Researcher: The target is a DUF1653 domain-containing protein from a Chlamydiota bacterium.

Target sequence: MEALETDIPIGAIYRHYKGKEYKVLTVGRHSEDLTPYVVYQGLYYCESFGNYPIWVRPLELFLSSVVIDGQEVARFTLTHPPSSANE

Starting nanobody: QVQLVESGGGLAKPGGSLRLSCVATGTLLSLYNMGWYRQAPGKDRELVAEIIVKDVTNYADSVKGRFTISRDDAKNAVYLQMSDLKSEDTAVYYCNIFRYGVRYGVRVVTRYWGQGTRVTVSS

Modeller: Every structure and outcome here is computed, and none has been measured in an experiment.

Researcher: Numbering each chain sequentially, what does N33L+V102I+R107K do to the nanobody?

Modeller: It scores below the start. These swaps remove a polar amide in CDR1 and make conservative changes in CDR3. Neither design has a reliable placement on the target, so contacts cannot explain the difference.

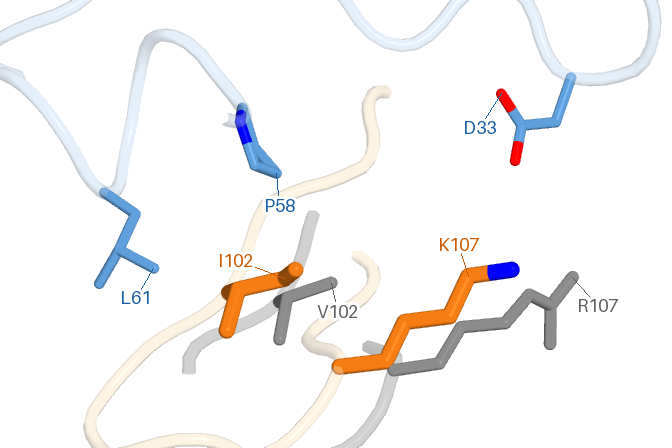
V102I and R107K near target Asp33, Pro58 and Leu61, with the old binder overlaid on the new pose, old side chains gray, new ones orange and target residues blue. Dashes in these pictures mark polar contacts in a single prediction; the text follows the consensus of the predictions, so the two can differ.

Researcher: What about L31F+R107S?

Modeller: This pair is expected to reduce affinity. CDR1 gains an aromatic ring and CDR3 loses a long, positive side chain, but the binding position stays uncertain. The start remains the current lead.

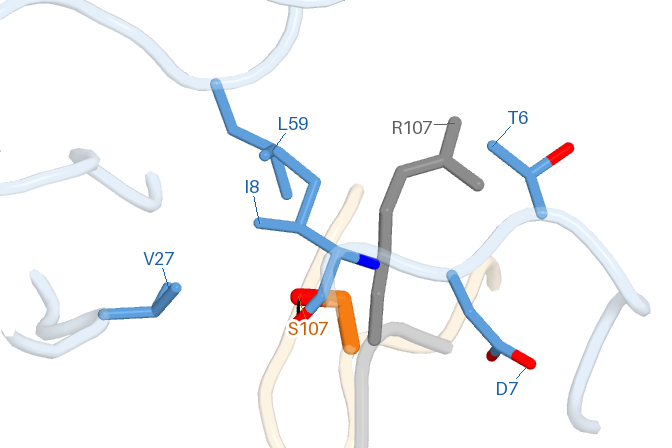
R107S near target Thr6, Asp7, Ile8, Val27 and Leu59, with the old binder overlaid.

Researcher: And Y100K+R103V, both in CDR3?

Modeller: That also scores below the start. A ring gives way to a flexible, charged chain, and an arginine to a small hydrophobic group. There is still no dependable interface to interpret.

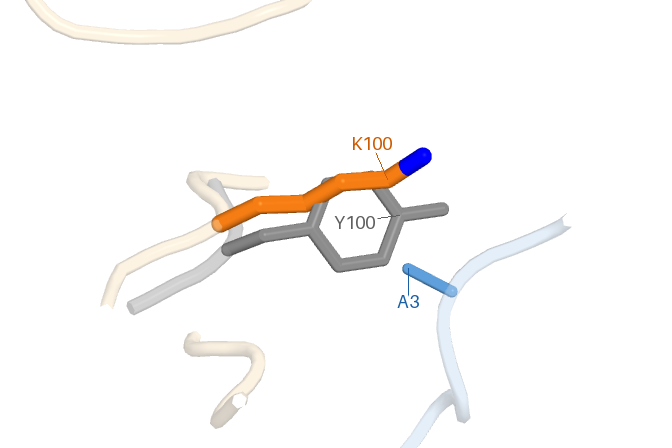
Y100K near target Ala3, with the old binder overlaid.

Researcher: What happens with G105L?

Modeller: It scores above the start and becomes the current lead. The nanobody now takes a defined position, with Leu105 in CDR3 resting against target Pro9. Glycine has no side chain, whereas leucine offers a nonpolar surface suited to the proline ring. That contact, perhaps with a less flexible backbone, plausibly anchors the loop.

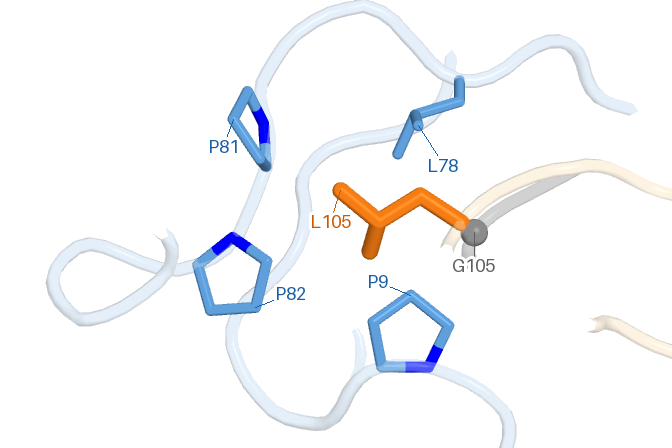
G105L with target Pro9, Leu78, Pro81 and Pro82.

Researcher: How does Y32F+I52T compare with that?

Modeller: Predicted affinity falls, and the placement becomes uncertain. In the current lead, Tyr32 in CDR1 only grazes target Ala3, and Ile52 in CDR2 has no consistent partner. Those contacts say little about why losing a hydroxyl at one site and gaining one at the other should hurt.

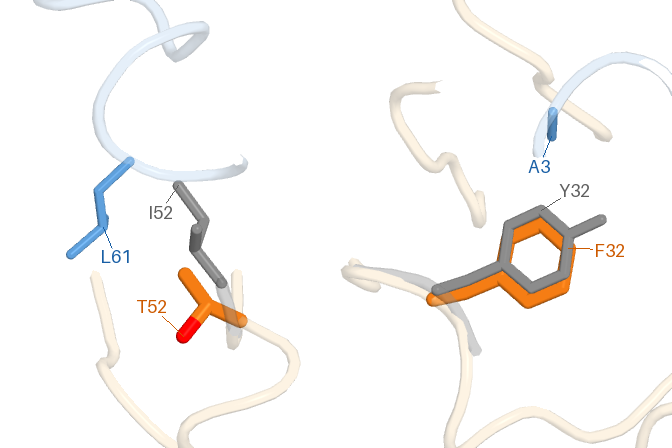
Y32F and I52T near target Ala3 and Leu61, overlaid on the earlier pose.

Researcher: Next is V102R+L105M.

Modeller: It scores far below the current lead, with no trustworthy pose. Binder Val102 sits against target Asp7, Ile8 and Leu63, a partly hydrophobic spot where arginine may be too bulky. Methionine stays nonpolar but changes the shape offered to target Pro9. Either swap could be responsible.

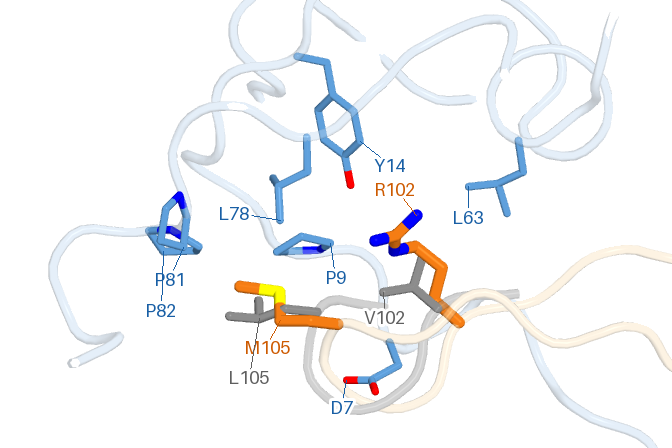
V102R and L105M with target Asp7, Pro9, Tyr14, Leu63, Leu78, Pro81 and Pro82.

Researcher: What comes of N33R+R99Y?

Modeller: A large loss of affinity is expected, and the pose is no longer defined. Binder Asn33 hydrogen-bonds to target Glu60, while Arg99 in CDR3 lies against target Ala3. Arginine at 33 would complement the glutamate's charge but may be too long for the space, and tyrosine at 99 removes a positive charge near an acidic stretch of the target.

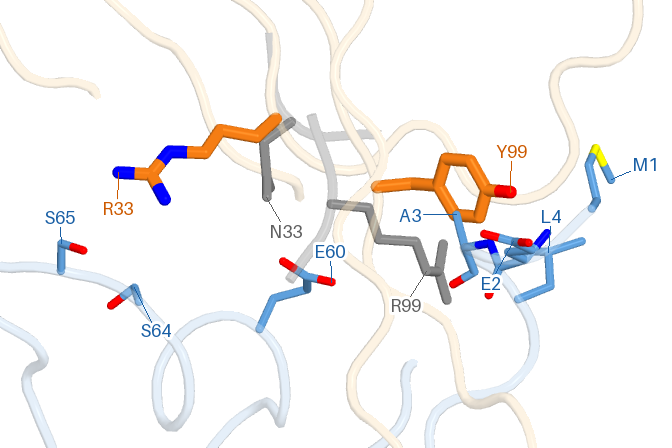
R99Y and N33R near target Met1 through Leu4, Glu60, Ser64 and Ser65, overlaid on the earlier pose.

Researcher: And I52M+L105Y+T110E?

Modeller: The trio scores well below the current lead and has no settled position. Tyrosine may fit target Pro9 less well than leucine does. Thr110 in CDR3 brushes target Ala3, so glutamate could bring negative charge toward the acidic N-terminus. Binder Ile52 has no regular contact to lose, and the three effects cannot be separated.

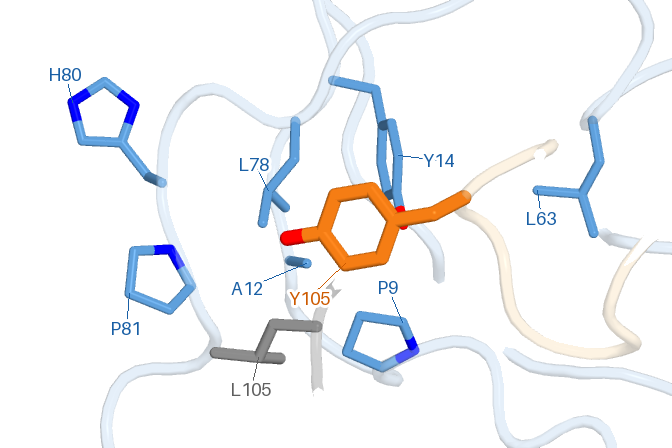
L105Y near target Pro9, Tyr14, Leu78 and Pro81, overlaid on the earlier pose.

Researcher: What does T110S do alone?

Modeller: It is expected to reduce affinity sharply, leaving the placement uncertain. Only a methyl group is removed, and the faint contact with target Ala3 hardly accounts for the result. Threonine's branched side chain may help hold the base of CDR3 in shape.

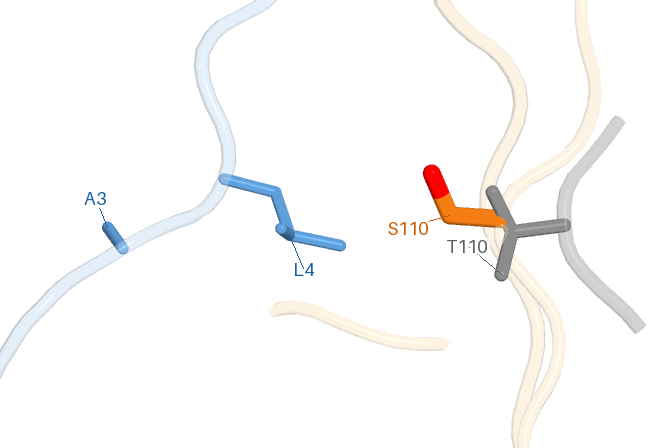
T110S with target Ala3 and Leu4.

Researcher: And R103G alone?

Modeller: This scores far below the current lead, and the pose dissolves. Binder Arg103 has no persistent target contact, so no specific lost bond explains it. Glycine may loosen CDR3, or the positive charge may matter at a distance.

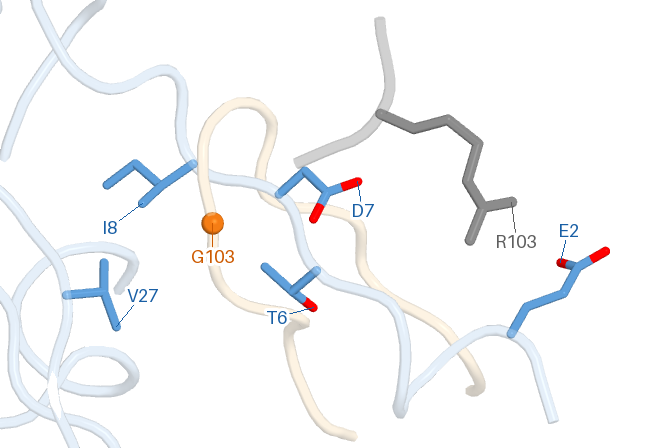
R103G near target Glu2, Thr6, Asp7, Ile8 and Val27, overlaid on the earlier pose.

Researcher: How about T27I+R99Q+V102D?

Modeller: Predicted affinity drops steeply, with no reliable pose. Thr27 in CDR1 only skims target Met1, while Arg99 and Val102 make firmer contacts. CDR3 loses a positive charge and gains a negative one where valine meets target Asp7. Repulsion is a reasonable guess, though no swap is isolated.

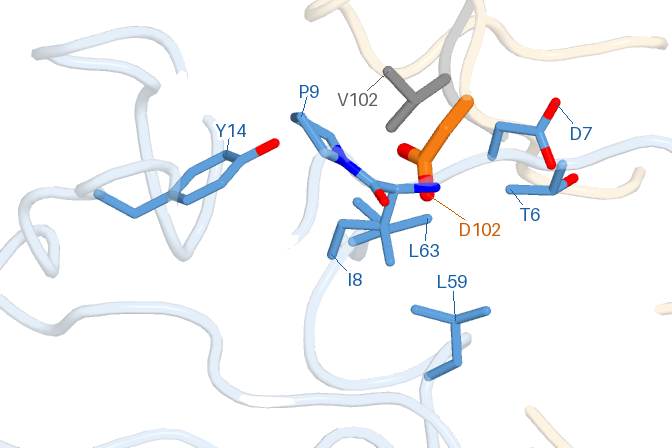
V102D near target Asp7, Ile8, Leu63 and neighbours, overlaid on the earlier pose.

Researcher: What is the result of D55R+F98R?

Modeller: The pair is expected to enhance affinity, and both swaps join the current lead. Their direct contribution looks small: Arg55 in CDR2 lightly touches target Pro58 and Leu61, where aspartate had no stable contact, and position 98 in CDR3 has none before or after.

Elsewhere, binder framework Tyr37 gains a hydrogen bond to target Glu72, and binder Arg103 a salt bridge to target Glu5. Binder Ile52 takes over from Val53 against target Leu61. The added positive charge may suit this acidic target and let the nanobody settle differently.

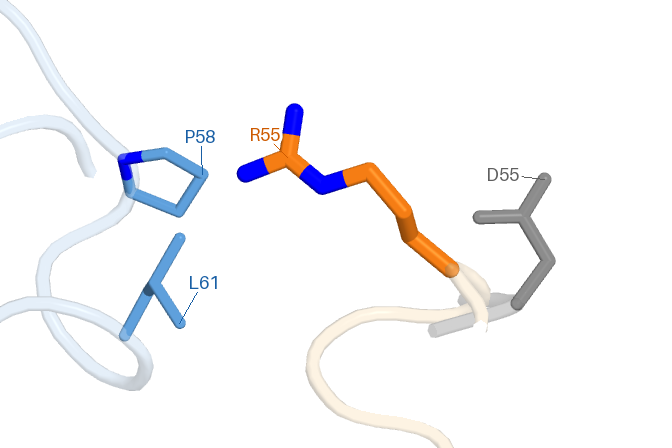
D55R with target Pro58 and Leu61.

Researcher: From there, what about L31R+G101T+V102N?

Modeller: It scores above the current lead and replaces it. Binder Asn102 keeps valine's main-chain hydrogen bond with target Asp7 and its contact with Leu63. It gives up the contact with target Ile8, but its amide adds a hydrogen bond to the Asp7 backbone. Binder Tyr104 now pairs with that backbone too, Tyr100 gains contact with target Ser65, and Val53 returns to target Leu61.

There are losses as well. Binder Arg31 drops leucine's contact with target Met1, Thr101 brushes only target Thr6 and Leu63 where glycine also reached Leu4 and Glu5, and Arg103 loses its salt bridge. Better backbone pairing plausibly outweighs these, but the credit belongs to the three swaps together.

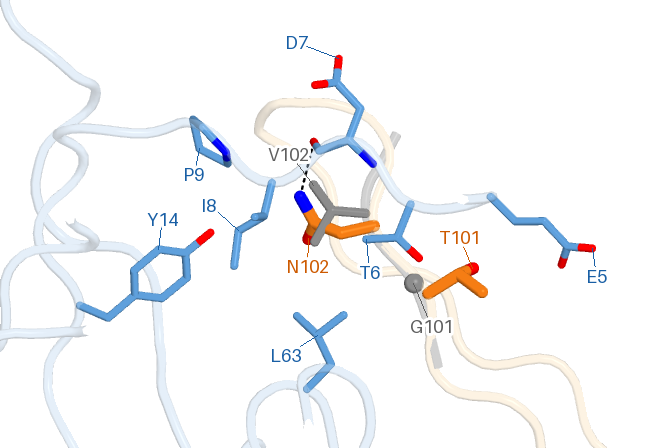
V102N and G101T with target Glu5 through Pro9, Tyr14 and Leu63.

Researcher: What does R99E+R103H+Y104R do?

Modeller: It scores far below the current lead and cannot be placed reliably. Binder Arg99 now forms salt bridges with target Glu5 and Glu60, so glutamate there would probably be repelled. Binder Tyr104 lays its ring against target Pro9 while pairing with the Asp7 backbone, a fit arginine may not reproduce. Arg103 has only a glancing contact with target Asp7 to lose.

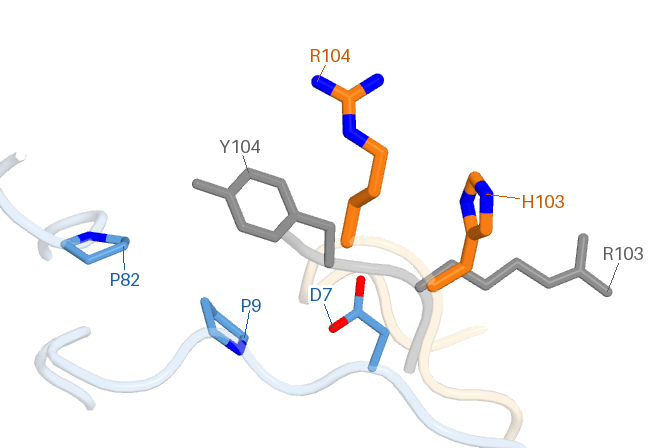
Y104R and R103H near target Asp7, Pro9 and Pro82, overlaid on the earlier pose.

Researcher: And V56A+Y100H+Y104G?

Modeller: Expect a large reduction in affinity, again without a defined pose. Binder Tyr100 lies across target Glu60, Leu63, Ser64 and Ser65, and its backbone hydrogen-bonds to Glu60. Histidine offers less surface there, while glycine at 104 removes the ring from target Pro9 and may loosen the backbone pairing. Val56 in CDR2 has no lasting contact, making the tyrosines the likelier cause.

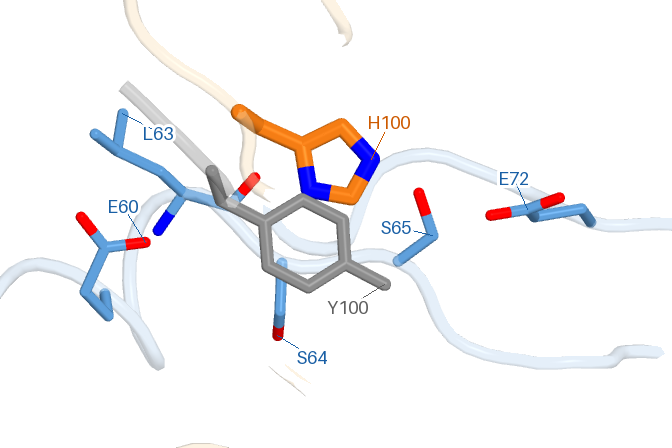
Y100H with target Glu60, Leu63, Ser64, Ser65 and Glu72.

Researcher: How does R55L+L105A fare?

Modeller: It scores below the current lead. Binder Leu105 nestles against target Pro9, Leu78 and Pro81, whereas alanine only just reaches the first two, probably leaving this hydrophobic patch underfilled. Leucine at 55 also gives up a positive charge and a faint contact with the target's Tyr37.

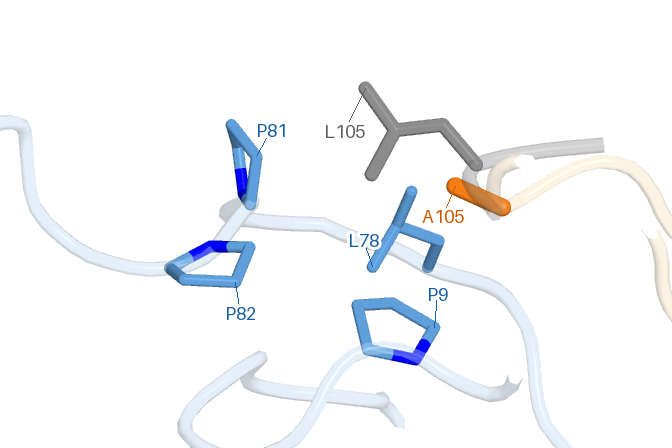
L105A with target Pro9, Leu78, Pro81 and Pro82.

Researcher: What about R55K+N102S?

Modeller: Affinity is predicted to decline. Binder Ser102 preserves the main-chain pairing with target Asp7 and the Leu63 contact, but lacks asparagine's side-chain hydrogen bond, perhaps because it is too short. Lys55 keeps the charge yet loses the light touch on target Tyr37. The missing hydrogen bond is a plausible cause, though it is not isolated.

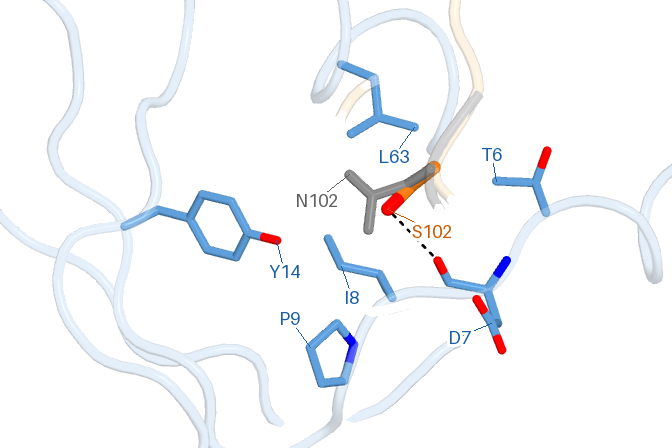
N102S with target Thr6 through Pro9, Tyr14 and Leu63.

Researcher: And I52T+R55F+R107Y?

Modeller: That falls far below the current lead, with the placement uncertain. Binder Arg107 hydrogen-bonds to target Ser65 and the Leu63 backbone and rests against Ala74, a role tyrosine is unlikely to fill without arginine's reach and multiple donors. Threonine at 52 offers target Leu61 less hydrophobic surface, and phenylalanine at 55 removes another positive charge.

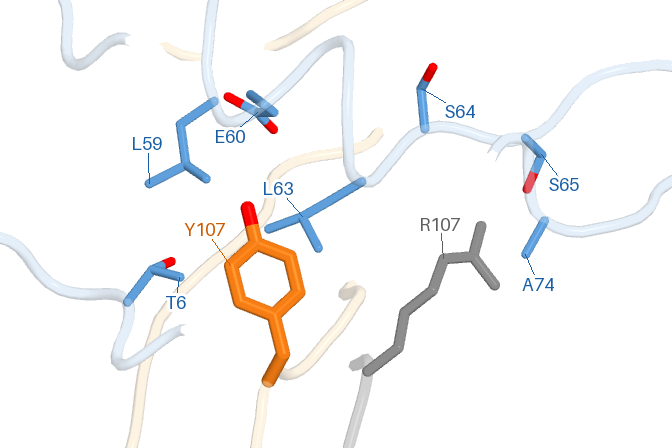
R107Y near target Leu63, Ser65, Ala74 and neighbours, overlaid on the earlier pose.

Researcher: What happens with R98F+L105G?

Modeller: Restoring these two starting residues is expected to reduce affinity greatly. Position 98 skims target Glu60 either way, but binder Gly105 gives up leucine's close fit and only brushes target Asp7 and Leu78. Binder Tyr104 loses its pairing with target Asp7, and framework Tyr37 and Leu47 lose target Glu72 and Val67. This fits an anchoring role for Leu105, although the charge lost at 98 may contribute.

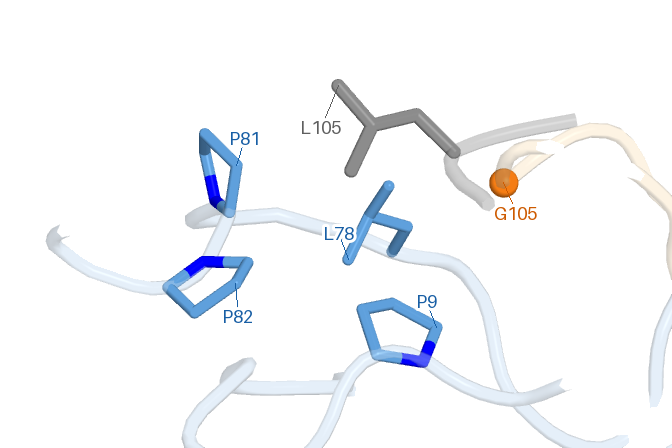
L105G with target Pro9, Leu78, Pro81 and Pro82.

Researcher: Which design comes out best overall?

Modeller: The one carrying L31R+D55R+F98R+G101T+V102N+G105L. It scores far above the start, and its predicted interface is moderately confident.

Final nanobody: QVQLVESGGGLAKPGGSLRLSCVATGTLLSRYNMGWYRQAPGKDRELVAEIIVKRVTNYADSVKGRFTISRDDAKNAVYLQMSDLKSEDTAVYYCNIRRYTNRYLVRVVTRYWGQGTRVTVSS

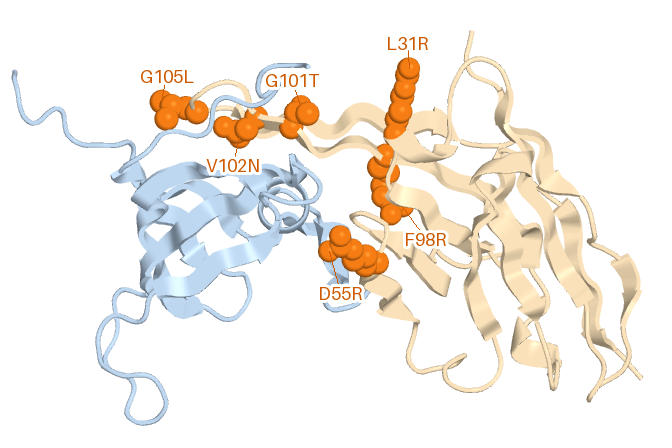
The whole final complex, with the target pale blue, the binder pale orange and side chains that differ from the start as orange spheres.

Researcher: What does this target want from a binder?

Modeller: The predictions favor an interface carried mainly by CDR3. The clearest preference is leucine at binder position 105, covering target Pro9, Leu78 and Pro81. Next to it, they favor a small amide at 102 that bonds to the target's Asp7 backbone, and tyrosines at 100 and 104 that combine broad contact with main-chain hydrogen bonds.

Arginines supply much of the polar contact: binder Arg99 with target Glu5 and Glu60, Arg111 with Glu72, and Arg107 with Ser65 and the Leu63 backbone. Around them, binder Asn33 and Tyr37 hydrogen-bond to target Glu60 and Glu72 respectively. Nonpolar binder Ile52 and Val53 cover target Leu61, and Leu47 meets target Val67.

The predictions argue against acidic residues at 99 or 102, shrinking Leu105, and stripping the CDR3 rings or arginines, although much of that evidence comes from combined swaps. They also warn against assuming that a residue with little target contact is free to change, since R103G and T110S each cause a large predicted loss on their own.